Designing a nanobody against the ATP synthase epsilon chain from Maricaulales

Target sequence: MTDKLHFSLVSPEKELFSGNVDSVTVPGSEGDFGVYPEHMPVMTTIRPGAISVMNDDAERRIYIIGGFADVTQEGLTILAEQAVELADLDPAKLAQDITNAEEDVRDADNDDKREAAEENLDTLRSMQSAMNA

Starting nanobody, numbered sequentially rather than by an antibody scheme: QVQLQESGGGLVQAGGSLRLSCAASGSISSFDAVGWYRQAPGKQRELVAVIFRTIIYYADSVKGRFTISRDNAKNTVYLQMDSLRPEDTAVYYCNAQSVRRPEENYWGQGTQVTVSS

The two are predicted to dock like this:
């Protein structure tokens, strides 16, 4: 029936989710947008950030790293290099991971290592911010 | 700015094969997503296959028959189309997109594929 959106979340190895939901909010490259049943076609890369999956008054928030969204009349497919459900995160472990990432930035001995460490730190901080929103 | 040029389309009998090429005027390795879309007359454009970073994705209608690949040294993306059917008849477009530079979303002019029964 047209009251639900078919949503698939796919990673390199497997399909992480497939099912019918009310809506998904996506951080698209040109801004956040909501996907509802029978949404107009859209094909876009996804900025790093949390998607919000609404179903039966419940919200699931999944942090997407490296995402691409394809919206058709049949539904929404998200390709993700990594996906982390925010509810599964341990705040204390995330805080420790951030501390460790800060040390990695300080300890980097060349520009390539520093840049990679800074990207990791930015991701962890963004996940923490999304978790607390 | 990058320009994309498709080639390899044409008329082929059902069950036949074609290989599409998309040559880029610059490096395709800098794009997060490179892929193929198609549009049949009177229909909306649809995704056929995409290489998104480490993920290769195919539309259900072409899985097992089409193979996407790329050669970064030649700045070229390929679509090998096997076991072609009349419903594969469409204009096929190449696309390249970047996550960090949203203005970098480039389309080719398209190449016609016609599959006769």
């Amino acid at each position: 029936m047209t009251d639900k959106l078919h949503f698939s979340l796919v990673s390199p190895e497997k399909e992480l989710f497939s099912g019918n939901v009310d809506s998904v909010t996506v951080p698209g490259s040109e801004g956040d947008f909501g996907v509802y049943p029978e949404h107009m076609p859209v094909m876009t890369t996804i900025r790093p950030g949390a998607i919000s999956v609404m179903n039966d008054d419940a919200e699931r928030r999944i942090y997407i790293i490296g995402g691409f969204a394809d919206v058709t009349q049949e539904g929404l497919t998200i390709l993700a290099e990594q996906a982390v459900e925010l509810a599964d995160l341990d705040p204390a472990k995330l805080a420790q991971d951030i501390t460790n990432a800060e040390e990695d930035v300080r300890d980097a001995d060349n520009d390539d290592k520093r840049e990679a460490a800074e990207e990791n730190l930015d991701t962890l901080r963004s996940m923490q911010s999304a978790m607390n929103a | 700015q990058v320009q994309l040029q498709e080639s390899g389309g044409g008329l082929v009998q059902a069950g036949g094969s074609l290989r599409l090429s998309c040559a880029a005027s610059g490096s395709i390795s800098s794009f997060d997503a490179v892929g193929w879309y198609r549009q049949a007359p009177g229909k909306q454009r649809e995704l056929v296959a995409v290489i998104f970073r480490t993920i290769i994705y195919y539309a259900d209608s072409v899985k097992g028959r089409f193979t996407i690949s790329r050669d970064n040294a030649k700045n070229t993306v390929y679509l090998q189309m096997d076991s072609l059917r009349p419903e594969d008849t469409a204009v096929y477009y190449c696309n390249a997109q970047s996550v960090r530079r949203p203005e970098e979303n480039y389309w080719g002019q398209g190449t016609q594929v016609t599959v006769s029964s």

All structures and outcomes here are computed predictions, plausible but untested by experiment.

1. Is swapping the binder's V to Q at position 50 in CDR2 and V to Y at position 99 in CDR3 neutral for binding? Prediction: No, it is detrimental. V50 grazes target L79 and V99 rests against target T45, but the variant has no reliable placement on the target. Neither swap can be blamed alone, and the starting nanobody remains the working design.

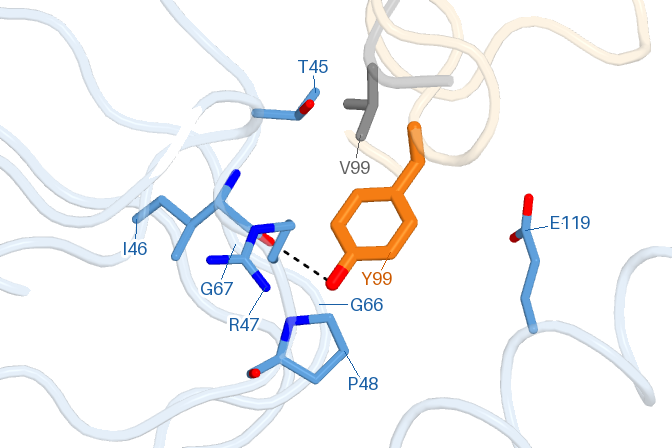
V to Y at position 99, with the old side chain gray, the new one orange, and target T45, I46, R47, P48, G66, G67 and E119 blue. Here and below, any dashes link polar atoms that lie close in one sampled model; the discussion ignores those that don't recur across predictions.

2. True or false: V to F at position 50 would cost the nanobody some binding? Prediction: True, binding is lost. V50 only brushes target L79, yet with F the model finds no dependable pose. An aromatic ring may be too bulky here, and the swap is dropped.

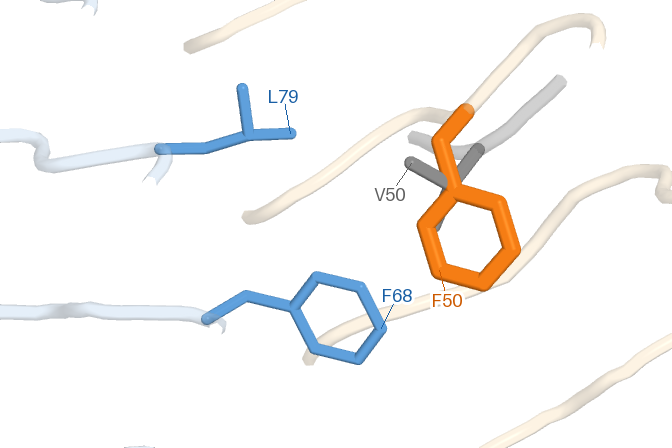
V to F at position 50, beside target F68 and L79.

3. Does swapping A to P at position 33 in CDR1 and I to T at position 56 in CDR2 leave binding unchanged? Prediction: No, binding goes up. P33 lies against target F68 as A33 does, while position 56 has no lasting contact either way. Binder Y37 gains a hydrogen bond to target D70 and V50 settles against target L79, though contacts with target P41 and T45 disappear. Proline may stiffen the loop usefully, but its effect is not isolated. Both swaps enter the working design.

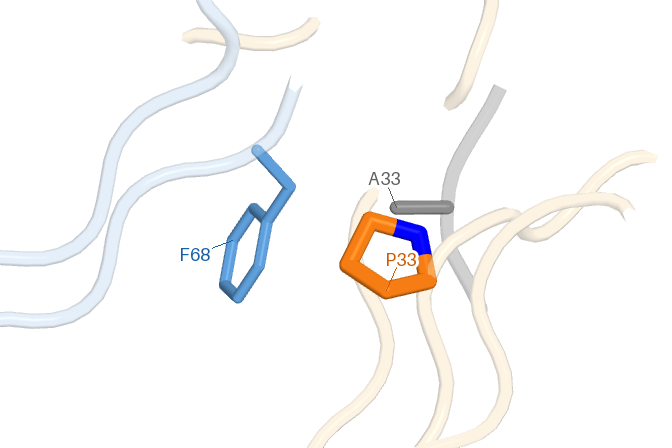
A to P at position 33, beside target F68.

4. Can you tell whether V to I at position 50 improves or worsens binding? Prediction: It improves it. I50 keeps the contact with target L79 and also reaches target F68, although binder W107 leaves target M43. One extra carbon seems to fill a hydrophobic gap that cannot take an aromatic ring. I50 is carried forward.

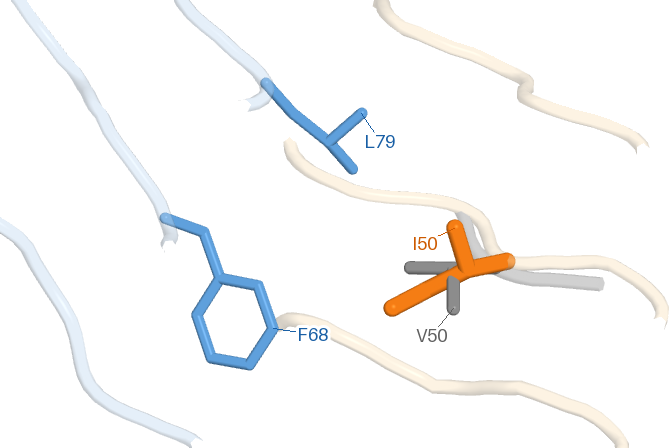
V to I at position 50, with target F68 and L79.

5. Is I to R at position 55 in CDR2 a neutral change as far as binding goes? Prediction: No, it is detrimental. I55 nestles among target S11, P12, L79 and A80. R55 keeps P12 and forms salt bridges with target E13 and E81, but the binder shifts and its I50 loses target F68. The new charge pairs apparently fail to repay the lost packing, so I55 stays.

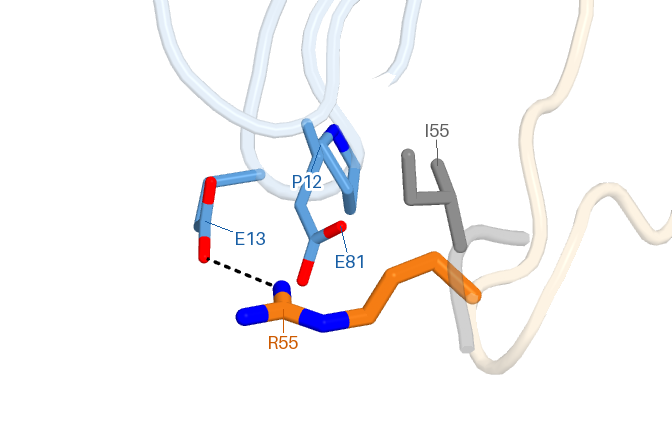
I to R at position 55, with target P12, E13 and E81 and the old binder overlaid on the new pose.

6. True or false: T to P at position 54 in CDR2 would cost some binding? Prediction: True, and the loss is large. T54 skims target P12 and E81. Proline sits more firmly against P12, but neighboring binder R53 loses its packing and salt bridge with E81. A constrained backbone may pull R53 out of place. The working design keeps T54.

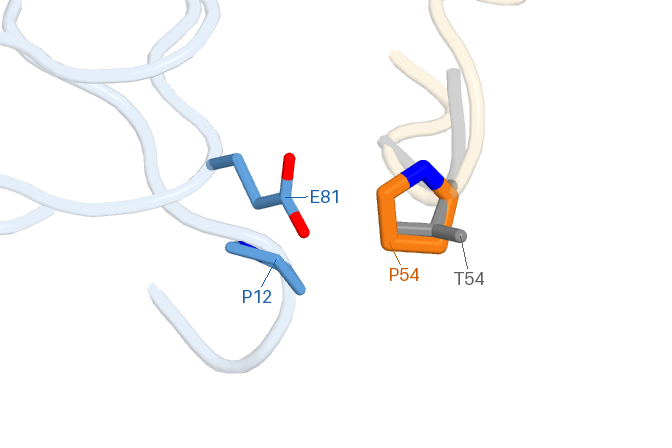
T to P at position 54, near target P12 and E81.

7. Does swapping Y to R at position 57 in CDR2 and N to L at position 105 in CDR3 leave binding unchanged? Prediction: No, binding falls sharply. R57 retains the tyrosine's contacts with target V10, T77 and L79 and adds a salt bridge to target E15. L105 presses against target M43, which N105 scarcely reaches. These contacts do not explain the loss, though a charge on a largely nonpolar patch may be costly. Neither swap is kept.

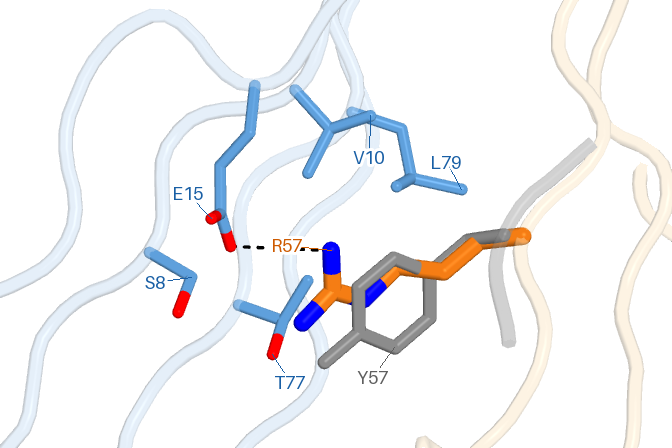
Y to R at position 57, with target S8, V10, E15, T77 and L79.

8. Does Y to V at position 57 improve or worsen binding? Prediction: It worsens it greatly. Valine still meets target V10 and L79 but no longer reaches T77, and binder Q44 loses a hydrogen bond to target Q73. Being hydrophobic seems insufficient here, probably because a broad ring covers these target strands better. Y57 stays.

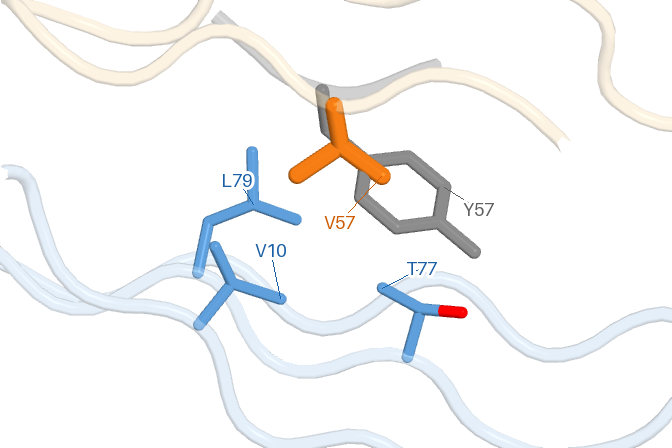
Y to V at position 57, with target V10, T77 and L79.

9. Is pairing F to Y at position 52 with Y to E at position 57, both in CDR2, neutral for binding? Prediction: No, it is detrimental. Y52 keeps the contacts of F52 with target G66, G67, F68 and L79 and adds a hydrogen bond to the G67 backbone. E57 loses target T77 and brings a negative charge near target E15. Repulsion and lost coverage may outweigh the new bond, but the separate effect of Y52 is unknown. Both are dropped.

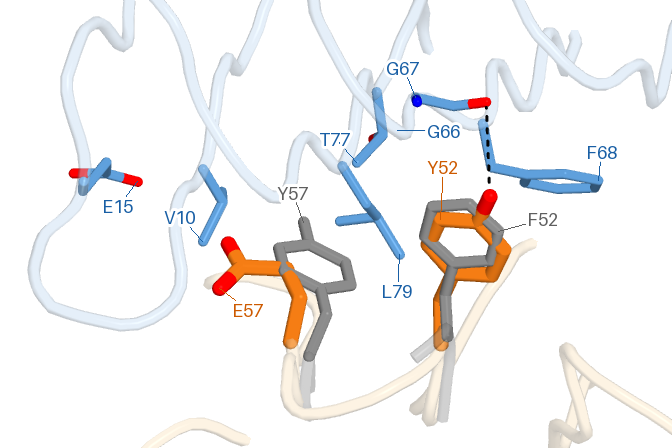
F to Y at position 52 and Y to E at position 57, with target V10, E15, G66, G67, F68, T77 and L79.

10. True or false: P to Y at position 33 with N to H at position 105 would cost some binding? Prediction: True, a great deal. In the working design, P33 rests on target F68 and N105 grazes target M43. The variant cannot be placed with confidence, so crowding by tyrosine beside F68 is only a guess. Neither swap is adopted.

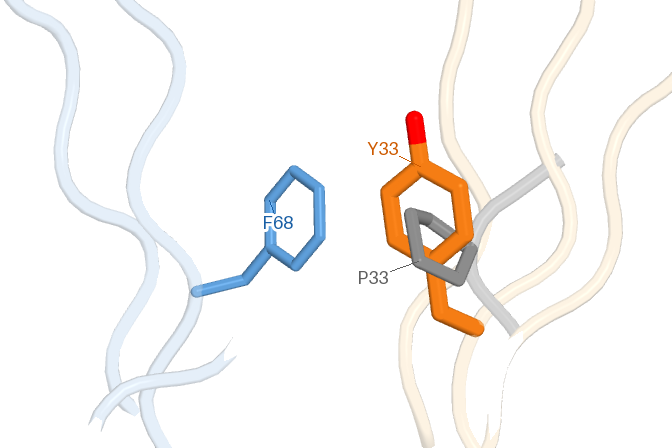
P to Y at position 33, beside target F68.

11. Does swapping I to L at position 55 and N to F at position 95 in CDR3 leave binding unchanged? Prediction: No, binding goes down. L55 touches the same target residues as I55, and F95 keeps target M43 while adding F68. Binder Q97 gains a hydrogen bond to target T45, but I50 loses target L79 and Q44 loses its bond to target Q73. The pair may disturb the central packing, though neither swap is isolated. The working design stands.

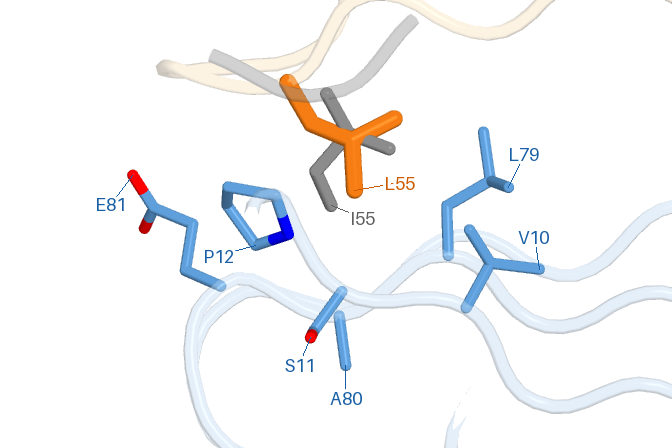
I to L at position 55, among target V10, S11, P12, L79, A80 and E81.

12. Can you tell whether Y to L at position 57 improves or worsens binding? Prediction: It worsens it. Leucine holds target L79 but gives up V10 and T77, and binder Q44 again loses its bond to target Q73. As with valine, an aliphatic side chain seems a poor substitute for the flat ring, so Y57 remains.

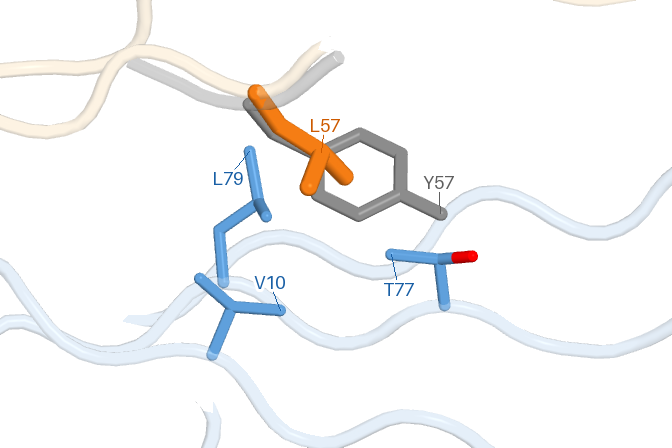
Y to L at position 57, with target V10, T77 and L79.

13. Is P to V at position 33 with T to S at position 54 a neutral change for binding? Prediction: No, it is strongly detrimental. V33 still meets target F68, while S54 brushes target P12 and loses a faint contact with E81. The binder shifts, and its Q44 no longer bonds to target Q73. Losing proline's rigidity may matter, but the contacts hardly explain so large a drop. Both swaps are discarded.

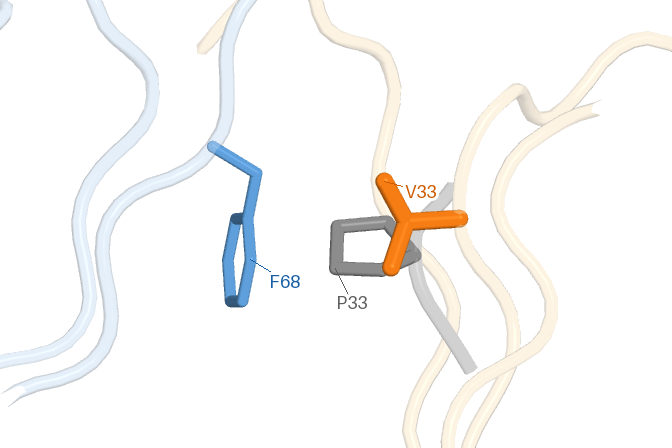
P to V at position 33, beside target F68.

14. True or false: I to V at both positions 50 and 55 would cost some binding? Prediction: True, binding is lost. V50 keeps target L79 but falls short of F68. V55 adds target V10 and E81 to the old contacts, and binder T54 gains a hydrogen bond to E81. Since this undoes design 4, position 50 is the likelier cause, although V55 is not tested alone. Both isoleucines stay.

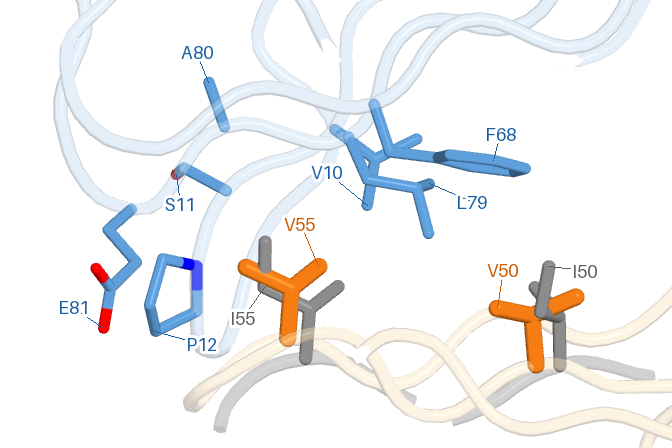
I to V at positions 50 and 55, with target V10, S11, P12, F68, L79, A80 and E81.

15. Does combining T to A at position 54 with the CDR3 swaps Q to Y at position 97 and S to N at position 98 leave binding unchanged? Prediction: No, binding goes up. A54 sits against target P12, which T54 only skims. Y97 spans target M43 and F68, whereas Q97 meets only F68, and position 98 still makes no stable contact. Binder V99 now rests on target T45 and F68, although Y37 leaves target M43. Broader nonpolar packing probably helps, but no single swap can take the credit. All three join the working design.

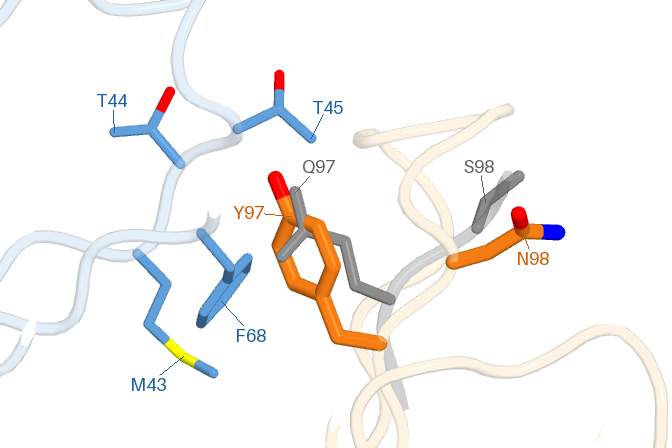
Q to Y at position 97 and S to N at position 98, with target M43, T44, T45 and F68.

16. Does D to N at position 32 in CDR1 with I to Y at position 55 improve or worsen binding? Prediction: It worsens it greatly. D32 has no lasting contact, whereas I55 fits against target V10, S11, P12, L79 and A80. Tyrosine may be too large for that arrangement, but the variant has no trustworthy pose to show it. Neither swap is kept.

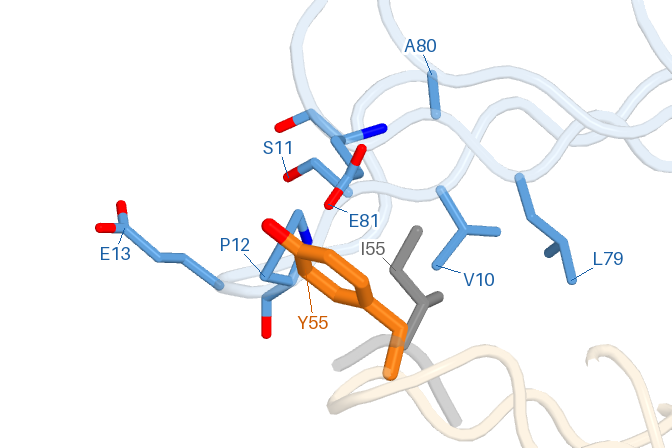
I to Y at position 55, overlaid on the earlier design's pose, with target V10, S11, P12, E13, L79, A80 and E81.

17. Is combining I to Y at position 55 with the CDR3 swaps V to D at position 99 and R to Y at position 101 neutral for binding? Prediction: Yes, roughly neutral. The binder shifts, and Y55 keeps only target P12 of the old contacts while hydrogen bonding to target E81. D99 loses target F68 but bonds to T45, and position 101 still has no steady contact. Binder Y37 leaves target D70. Gains and losses seem to balance, and the working design is retained.

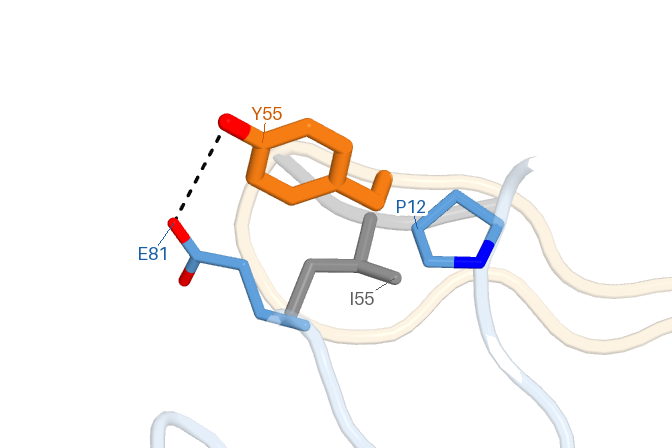
I to Y at position 55, with target P12 and E81 and the old binder overlaid on the new pose.

Design 15 is the best overall, with far better predicted binding than the start and an interface modelled with moderate confidence. It carries the new residues P33, I50, A54, T56, Y97 and N98.

Final sequence: QVQLQESGGGLVQAGGSLRLSCAASGSISSFDPVGWYRQAPGKQRELVAIIFRAITYYADSVKGRFTISRDNAKNTVYLQMDSLRPEDTAVYYCNAYNVRRPEENYWGQGTQVTVSS

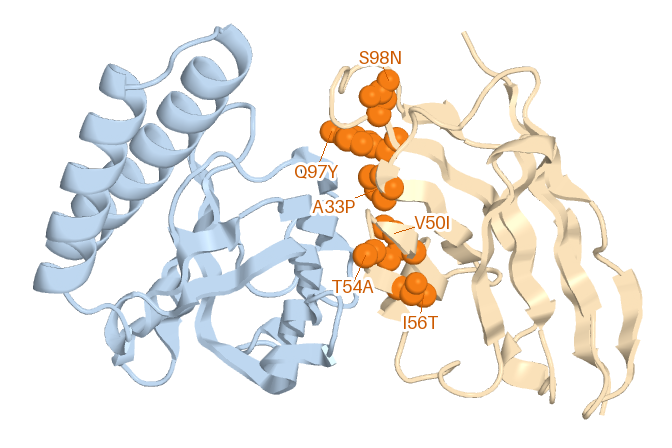
The final complex, with the target pale blue, the binder pale orange, and side chains that differ from the start as orange spheres.

The predictions favor a binder that covers the target's strands around F68 and L79 with closely fitted, mostly nonpolar side chains. CDR2 carries much of this interface. Medium-sized I50 bridges target F68 and L79, aromatic F52 extends over target G66 and G67, and branched I55 fits between target P12 and L79. Y57 lays a broad ring across target V10, T77 and L79, and every design that replaces it fares worse. Compact P33 and A54 and aromatic Y97 extend the coverage, though each is introduced alongside other swaps, and V99 meets target T45 and F68.

Polar contacts surround this core. Binder Y37 hydrogen bonds to target D70, while binder R53 and K63 form salt bridges with target E81 and E15, respectively. Binder E46 remains near target E74, a possible repulsion that is untested.

The predictions disfavor an aromatic ring at binder position 50, proline at 54, and aliphatic replacements at 57. Combined swaps also caution against charge at 57 and against replacing P33. Larger residues at 55 come with a shifted or uncertain pose and at best break even. Overall, the predictions favor preserving the fit of the nonpolar core over trading it for new salt bridges or hydrogen bonds.